Designing a minibinder against a ribonuclease P protein

A tyrosine projecting from a helix, with a phenylalanine one turn away, was the most distinctive feature of this site on the ribonuclease P protein component from Tissierellia. Beside it lay a beta sheet with an open edge, ringed by arginines and lysines. All structures and binding effects described here were inferred by computation, and none was observed experimentally.

Target sequence: MEKKYRIKKNLEFKRLYERSKRFYNRDFKILVSDNIFDYPRFGFTLTRKFGKANKRNRVRRLLKEIIRLNIDKFENGKDYIISPKSHTIEYEYKDLENSLMHIINISKRNK

Starting binder sequence: SDEAVKELFKKAQEKYDREVFFYGDDDEEGSGEQNRNKMMMMIMALEEEAEREELFRQFMEALDQ

Predicted complex (target, then binder):
Amino acid sequence: MEKKYRIKKNLEFKRLYERSKRFYNRDFKILVSDNIFDYPRFGFTLTRKFGKANKRNRVRRLLKEIIRLNIDKFENGKDYIISPKSHTIEYEYKDLENSLMHIINISKRNK
Amino acid sequence: SDEAVKELFKKAQEKYDREVFFYGDDDEEGSGEQNRNKMMMMIMALEEEAEREELFRQFMEALDQ
């Protein structure tokens, strides 16, 4: 499996770079790209201005839990890059979950 | 090479002040594949198109070593 990834890696990166779609709501920016698998993949970006390391780690853990509990609501064959905006650093789980699932639903309605 | 990508990622992370992580993969091992994927996610997260294009070009060159 890993060996054939080398042949397709440059094509995968180029495809991700050229074909991602961007979606925004009040709390999040997300990028959605096609992938070569039959399952979703997730990545996150945070800037240091988002907050101190312990608070960034807390949001990191909350985002992972939201995805784990809502995995069936994401599309197979898609890569998601999720960037919470800095004012969400103090959000509780429920508020973060509601906002993330809101922008995910928007991404599924738009082509 | 994996080393060229690792060095490019470190420089880009400092320049753009961004952290990147994956769901489910919290291993601290800086594998070549993990660094490649982190580099791509950072590139896609940049808001300025010119910066994305230049960093992507450098990334593709680093891969081809």

The 65-residue binder paired a short strand with the sheet edge and laid its second and third helices over the neighbouring surface. Each design was made from, and compared with, the best so far, called the template. Edits always refer to binder residues.

Glu53→Arg and Met60→Arg, both in the third helix, were predicted to be tolerated, and the template stayed. Met60 had rested against target Asn10, whereas the arginine found no lasting partner, suggesting that this contact was dispensable. Position 53 only grazed target Tyr17 with either charge.

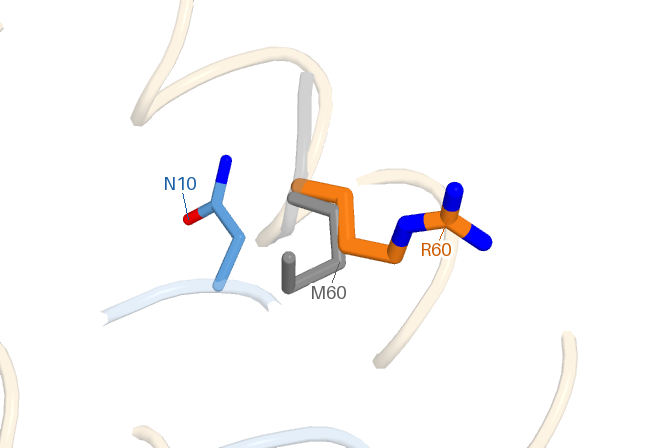
Met60→Arg beside target Asn10, with the old side chain gray, the new one orange and target residues blue. Dashes in these pictures mark polar contacts in a single prediction; the discussion ignores those that don't recur across predictions.

Phe21→Tyr, in the strand, left predicted affinity about level and was not kept. Both residues made a backbone hydrogen bond with target Phe44 and lay against target Phe44 and Arg60, although tyrosine gave up target Leu46 and Lys64. The added hydroxyl brought no evident benefit.

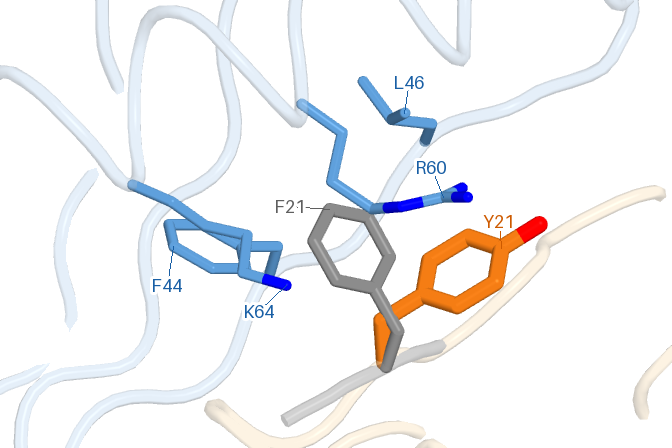
Phe21→Tyr among target Phe44, Leu46, Arg60 and Lys64.

Glu47→Asp with Glu49→Lys made little difference to the prediction, so the template stood. In the loop after the second helix, the shorter aspartate no longer lay along target Lys29 but still formed the salt bridge. Position 49, in the third helix, lost only a faint touch with target Tyr17.

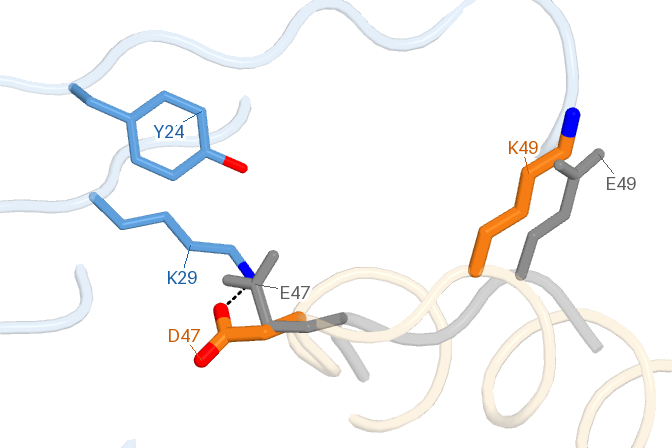
Glu47→Asp and Glu49→Lys, with target Tyr24 and Lys29.

Arg18→Met came out ahead in the prediction and became the template. This strand residue traded contact with target Thr47 for contact with target Thr45. A flexible, nonpolar side chain may have suited the threonine's methyl group, and removing a positive charge near so basic a surface may also have helped.

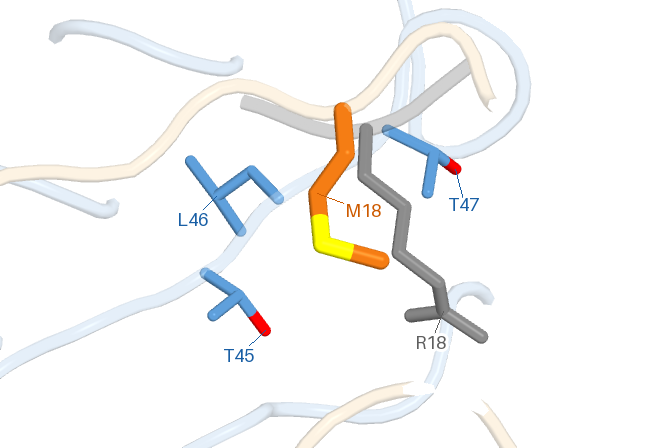
Arg18→Met beside target Thr45, Leu46 and Thr47.

Phe22→Leu and Leu63→Ile were predicted to be neutral together and were set aside. Position 22, just past the strand, only skimmed target Phe42 and Gly43 with either side chain. In the third helix, isoleucine covered target Phe13 as leucine had, preserving a hydrophobic contact.

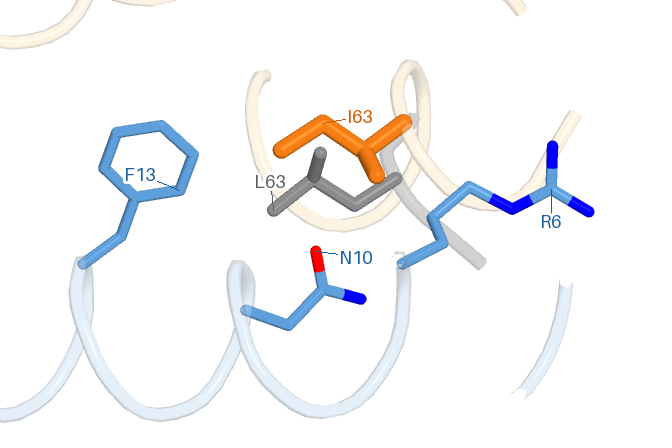
Leu63→Ile with target Arg6, Asn10 and Phe13.

With Glu47→Lys and Phe59→His, predicted affinity fell sharply, and the pair was dropped. The binder could not be placed reliably, so its new contacts were unknown. Lysine replaced the salt-bridge partner of target Lys29 with a like charge, while histidine put a polar ring where the third helix had met target Phe13. Either could have been responsible.

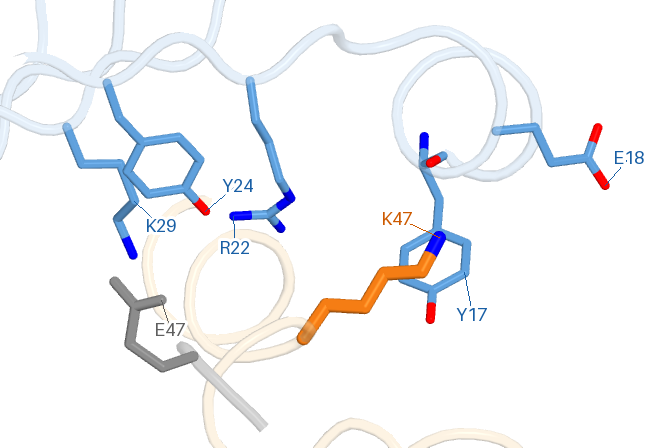
Glu47→Lys, laid onto the template's pose, near target Tyr17, Arg22, Tyr24 and Lys29.

Lys11→Glu with Phe21→Tyr came out level in the prediction, leaving the template unchanged. Position 11, in the first helix, had no persistent contact with the target before or after. Tyr21 again held target Phe44 and Arg60 while letting go of target Leu46 and Lys64.

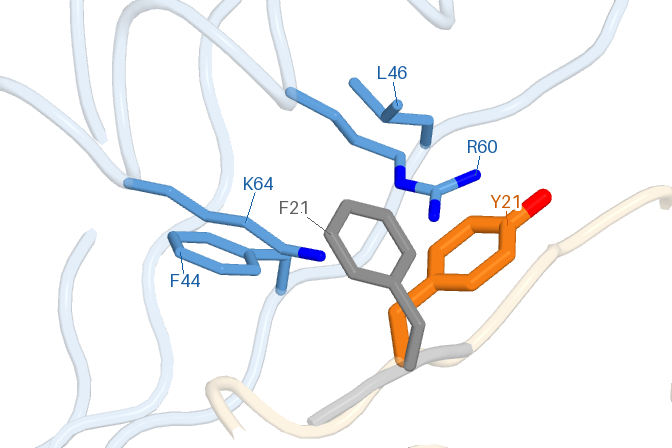
Phe21→Tyr with target Phe44, Leu46, Arg60 and Lys64.

Glu19→Asp, Met44→Asn and Phe56→Gln were predicted to be damaging and were discarded. In the strand, Asp19 kept the backbone bond to target Leu46 and the salt bridge to target Arg56. In the second helix, Asn44 still met target Tyr17 and Leu31. Gln56, however, lost the hold that the third helix's phenylalanine had on target Phe13, Lys14 and Tyr17, and binder Met40 and Ile43 also left that tyrosine. The missing ring was a plausible cause, though it was not isolated.

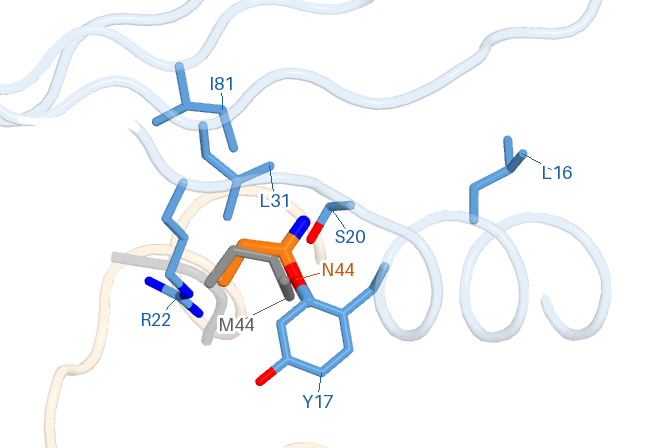
Met44→Asn among target Leu16, Tyr17, Arg22, Leu31 and Ile81.

Predicted affinity held steady with Phe21→Trp, Glu53→Arg and Leu63→Phe, and none was adopted. Tryptophan kept target Phe44, Leu46 and Arg60, exchanging target Lys64 for Thr45. Phe63 reached target Lys9 as well as Phe13, and Arg53 stayed marginal. Positions 21 and 63 apparently had room for larger rings without profiting from them.

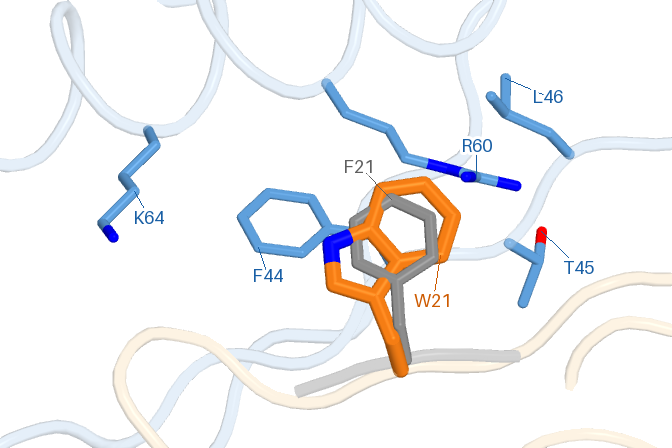
Phe21→Trp with target Phe44, Thr45, Leu46, Arg60 and Lys64.

Phe21→Tyr, Ile43→Pro and Met44→Glu came out far behind in the prediction and were not kept. No dependable binding arrangement emerged. Since the tyrosine had been tolerated alone, suspicion fell on the second helix, where Ile43 had touched target Tyr17, and Met44 both that residue and target Leu31. Proline lacks the amide hydrogen a helix needs, and glutamate would bring charge into a hydrophobic patch.

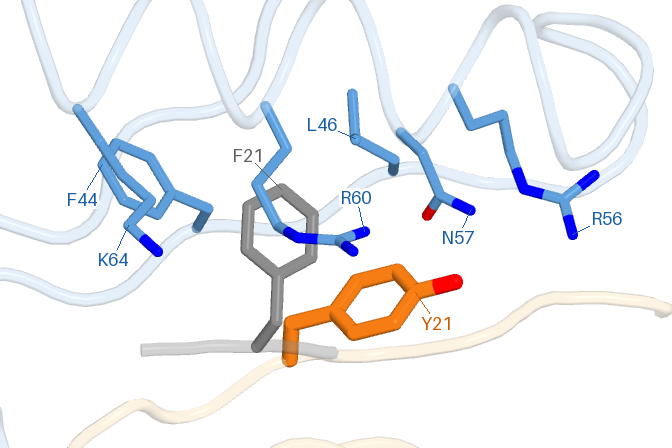
Phe21→Tyr near target Phe44, Leu46, Arg56, Arg60 and Lys64.

Tyr23→Arg, Met44→Ala and Glu53→Gln lowered predicted affinity, so the template remained. In the loop after the strand, Arg23 retained the backbone bond to target Phe42 but lost the tyrosine's packing against target Phe42, Lys64 and Ile67. Ala44 still touched target Tyr17 and Leu31, presumably with less surface, and Gln53 made no lasting contact. Thinner hydrophobic packing at 23, 44 or both could explain the decline.

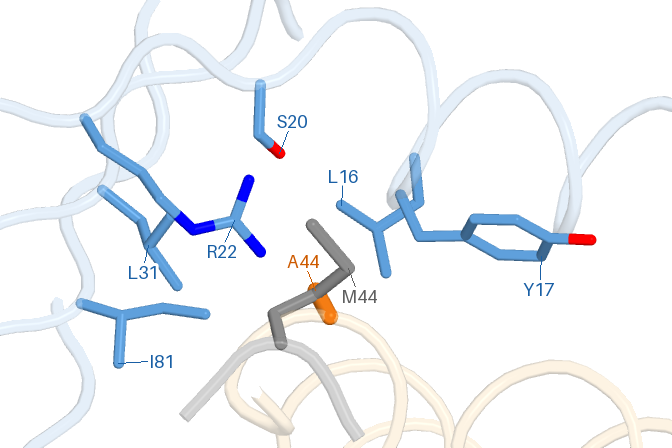
Met44→Ala among target Leu16, Tyr17, Arg22, Leu31 and Ile81.

Asp17→Glu and Leu63→Val were predicted to be tolerated and went no further. In the loop before the strand, Glu17 still lay against target Arg48 but replaced the salt bridge with a backbone hydrogen bond. The smaller Val63 touched target Lys9 instead of Phe13. Neither original interaction appeared essential.

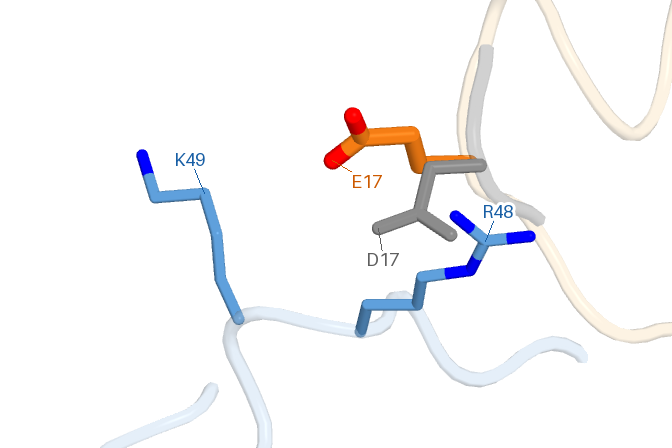
Asp17→Glu beside target Arg48 and Lys49.

Asp17→Asn with Ala45→Thr was predicted to be advantageous, and both entered the template. Asn17 likewise exchanged the salt bridge for a backbone bond to target Arg48. At the end of the second helix, binder Thr45 kept alanine's backbone bond to target Lys29 and its contact with target Thr45, perhaps filling the space better. Glu17 had made the same exchange without a gain, so the contacts did not explain the improvement.

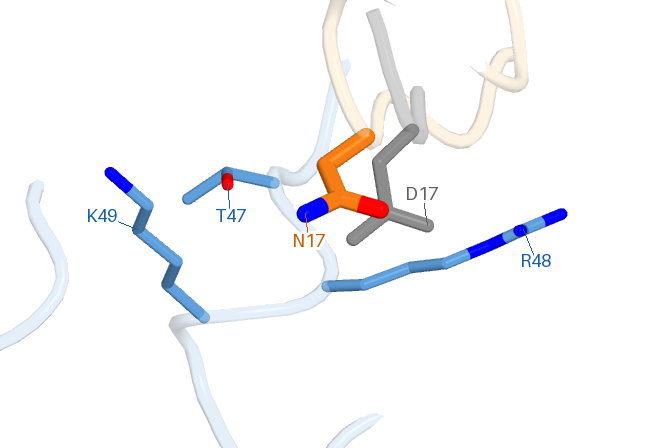
Asp17→Asn with target Thr47, Arg48 and Lys49.

Predicted affinity rose with Phe21→Tyr, Phe22→Gly and Asn37→Glu, and all were carried forward. Glu37, in the second helix, formed a salt bridge with target Arg41, where asparagine had merely brushed target Phe13. Tyr21 kept all but target Lys64, and Gly22 shed a little-used ring. Nearby, binder Tyr23 gained contact with target Arg41 but lost its backbone bond to target Phe42, while binder Glu19 switched from target Arg56 to Arg48. As tyrosine alone had been neutral, the new charge pair or a more flexible loop may have contributed.

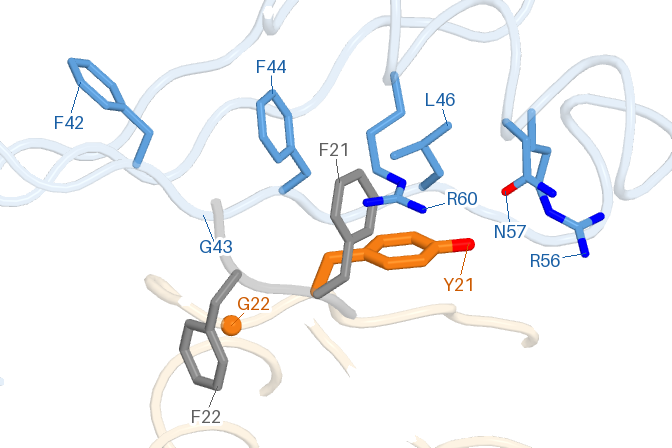
Phe21→Tyr and Phe22→Gly along target Phe42, Gly43, Phe44, Leu46 and Arg60.

Asn17→Ala, Glu19→Leu and Leu46→Phe neither raised nor lowered predicted affinity appreciably, and the template was retained. Ala17 preserved the backbone bonds to target Thr47 and Arg48. Leu19 kept its backbone bond to target Leu46 and, lacking a salt bridge, lay against target Arg48 and Arg56, whose stems offer nonpolar surface. The binder's loop position 46 remained peripheral. Backbone pairing seemed to matter more here than charge.

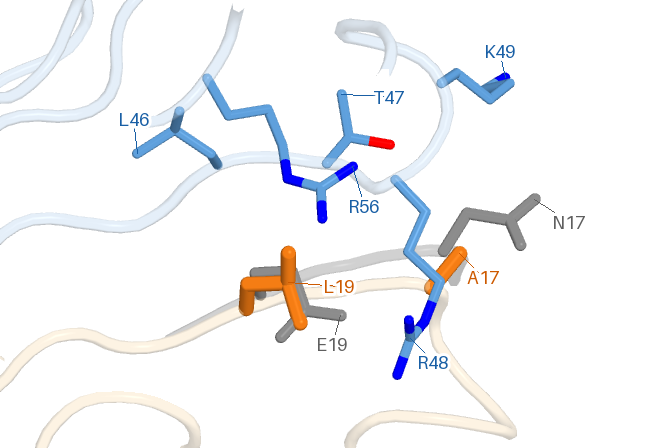
Glu19→Leu and Asn17→Ala with target Leu46, Thr47, Arg48 and Arg56.

Ile43→Val, Met44→Gly and Glu53→Asn were predicted to be severely damaging and were abandoned. The complex could not be modelled with confidence. Glycine removed the side chain that had met target Tyr17 and Leu31, and valine shortened another contact with that tyrosine. Both also favor helices less than the residues they replaced, so packing or folding could have suffered.

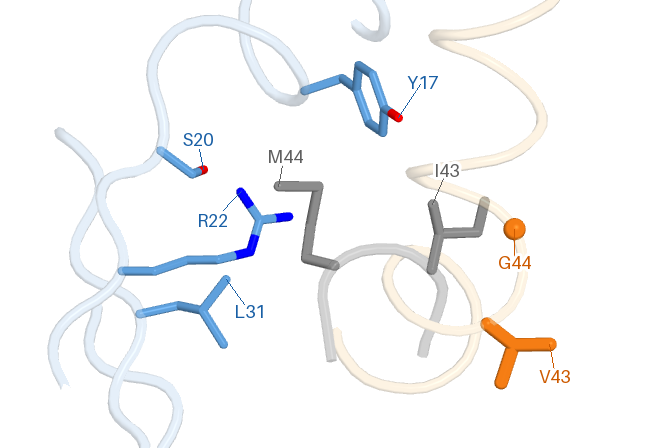
Met44→Gly and Ile43→Val, laid onto the template's pose, near target Tyr17, Ser20, Arg22 and Leu31.

Met41→Pro alone caused a large fall in predicted affinity and was rejected. From the second helix, methionine had reached across the sheet to target Gly43 and Ile81. Proline met target Gly43 and Phe44 instead, with the binder docked differently. It probably both distorted the helix and left empty the space above the target's glycine.

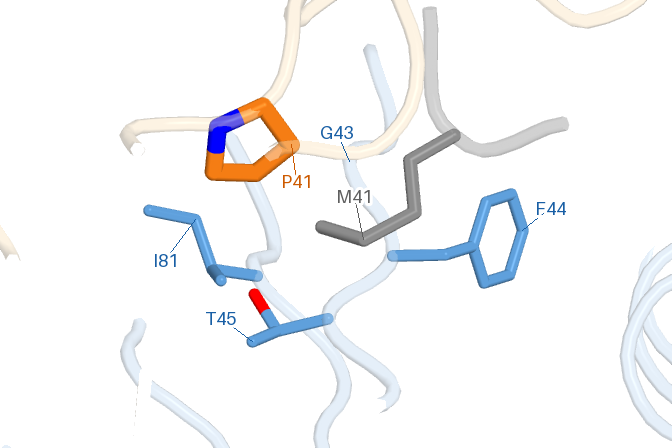
Met41→Pro, with the old binder laid onto the new pose, beside target Gly43, Phe44, Thr45 and Ile81.

Lys11→Glu with Glu53→Lys came out ahead in the prediction and formed the new template. Glu11 stayed clear of the target and Lys53 only grazed target Tyr17, while binder Glu19 moved its salt bridge from target Arg48 back to Arg56. These contacts offered no clear explanation, particularly as Glu11 and a positive charge at 53 had each appeared in neutral designs.

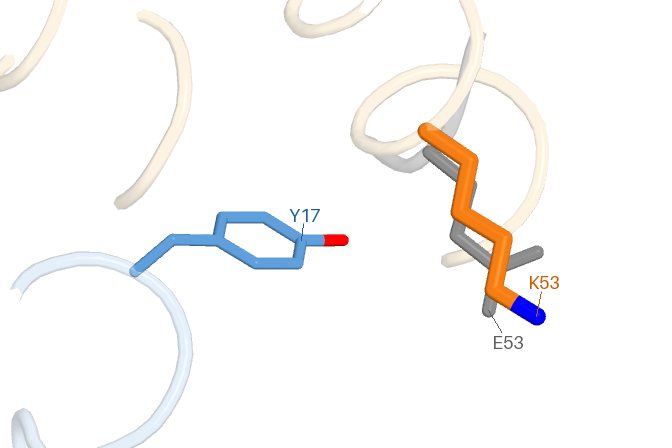
Glu53→Lys near target Tyr17.

Phe56→Ile was predicted to be strongly damaging on its own and was not retained. Isoleucine kept target Phe13 but lost target Lys14 and Tyr17. The binder shifted, loosening its Asn17 and Tyr23 from some of their partners. Together with the earlier glutamine, this suggested that the position needed a broad ring, and that hydrophobicity alone was insufficient.

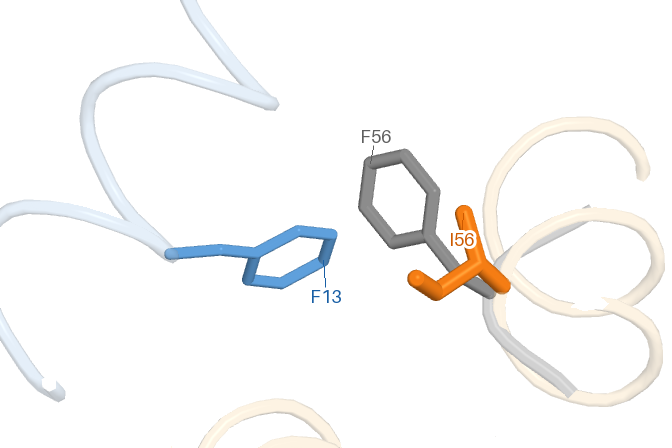
Phe56→Ile beside target Phe13.

The best design overall carried Lys11→Glu, Asp17→Asn, Arg18→Met, Phe21→Tyr, Phe22→Gly, Asn37→Glu, Ala45→Thr and Glu53→Lys. It came out far ahead of the starting binder in the prediction, with a confidently modelled interface.

Final binder sequence: SDEAVKELFKEAQEKYNMEVYGYGDDDEEGSGEQNREKMMMMIMTLEEEAERKELFRQFMEALDQ

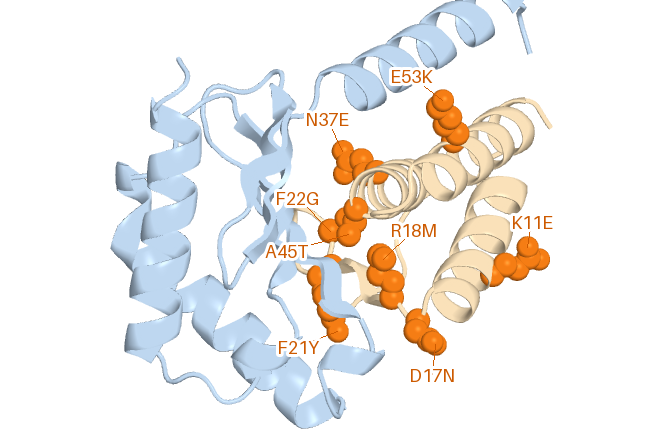
The whole final complex, with the target pale blue, the binder pale orange and side chains that differ from the start as orange spheres.

The predictions favored a hydrophobic face over target Phe13, Leu16, Tyr17, Leu31 and Ile81. The clearest evidence was for phenylalanine at binder position 56 and an unbroken helix at 41, where methionine covered target Gly43. Binder Met40, Ile43, Met44 and Phe59 completed that face. Every design replacing Met44 fell behind, though always alongside other edits.

At the sheet edge, the predictions favored backbone pairing with target Phe44, Leu46 and Arg48, and methionine over arginine at binder position 18. Any of the aromatics tried served at 21, and tyrosine at 23 supplied further packing. Acids at binder positions 37 and 47 matched target Arg41 and Lys29, while positions 17, 19, 60 and 63 were more forgiving. The changes to avoid were proline or glycine in the second helix, loss of the ring at 56 and, less certainly, polar replacements in the hydrophobic face or a positive charge opposite target Lys29.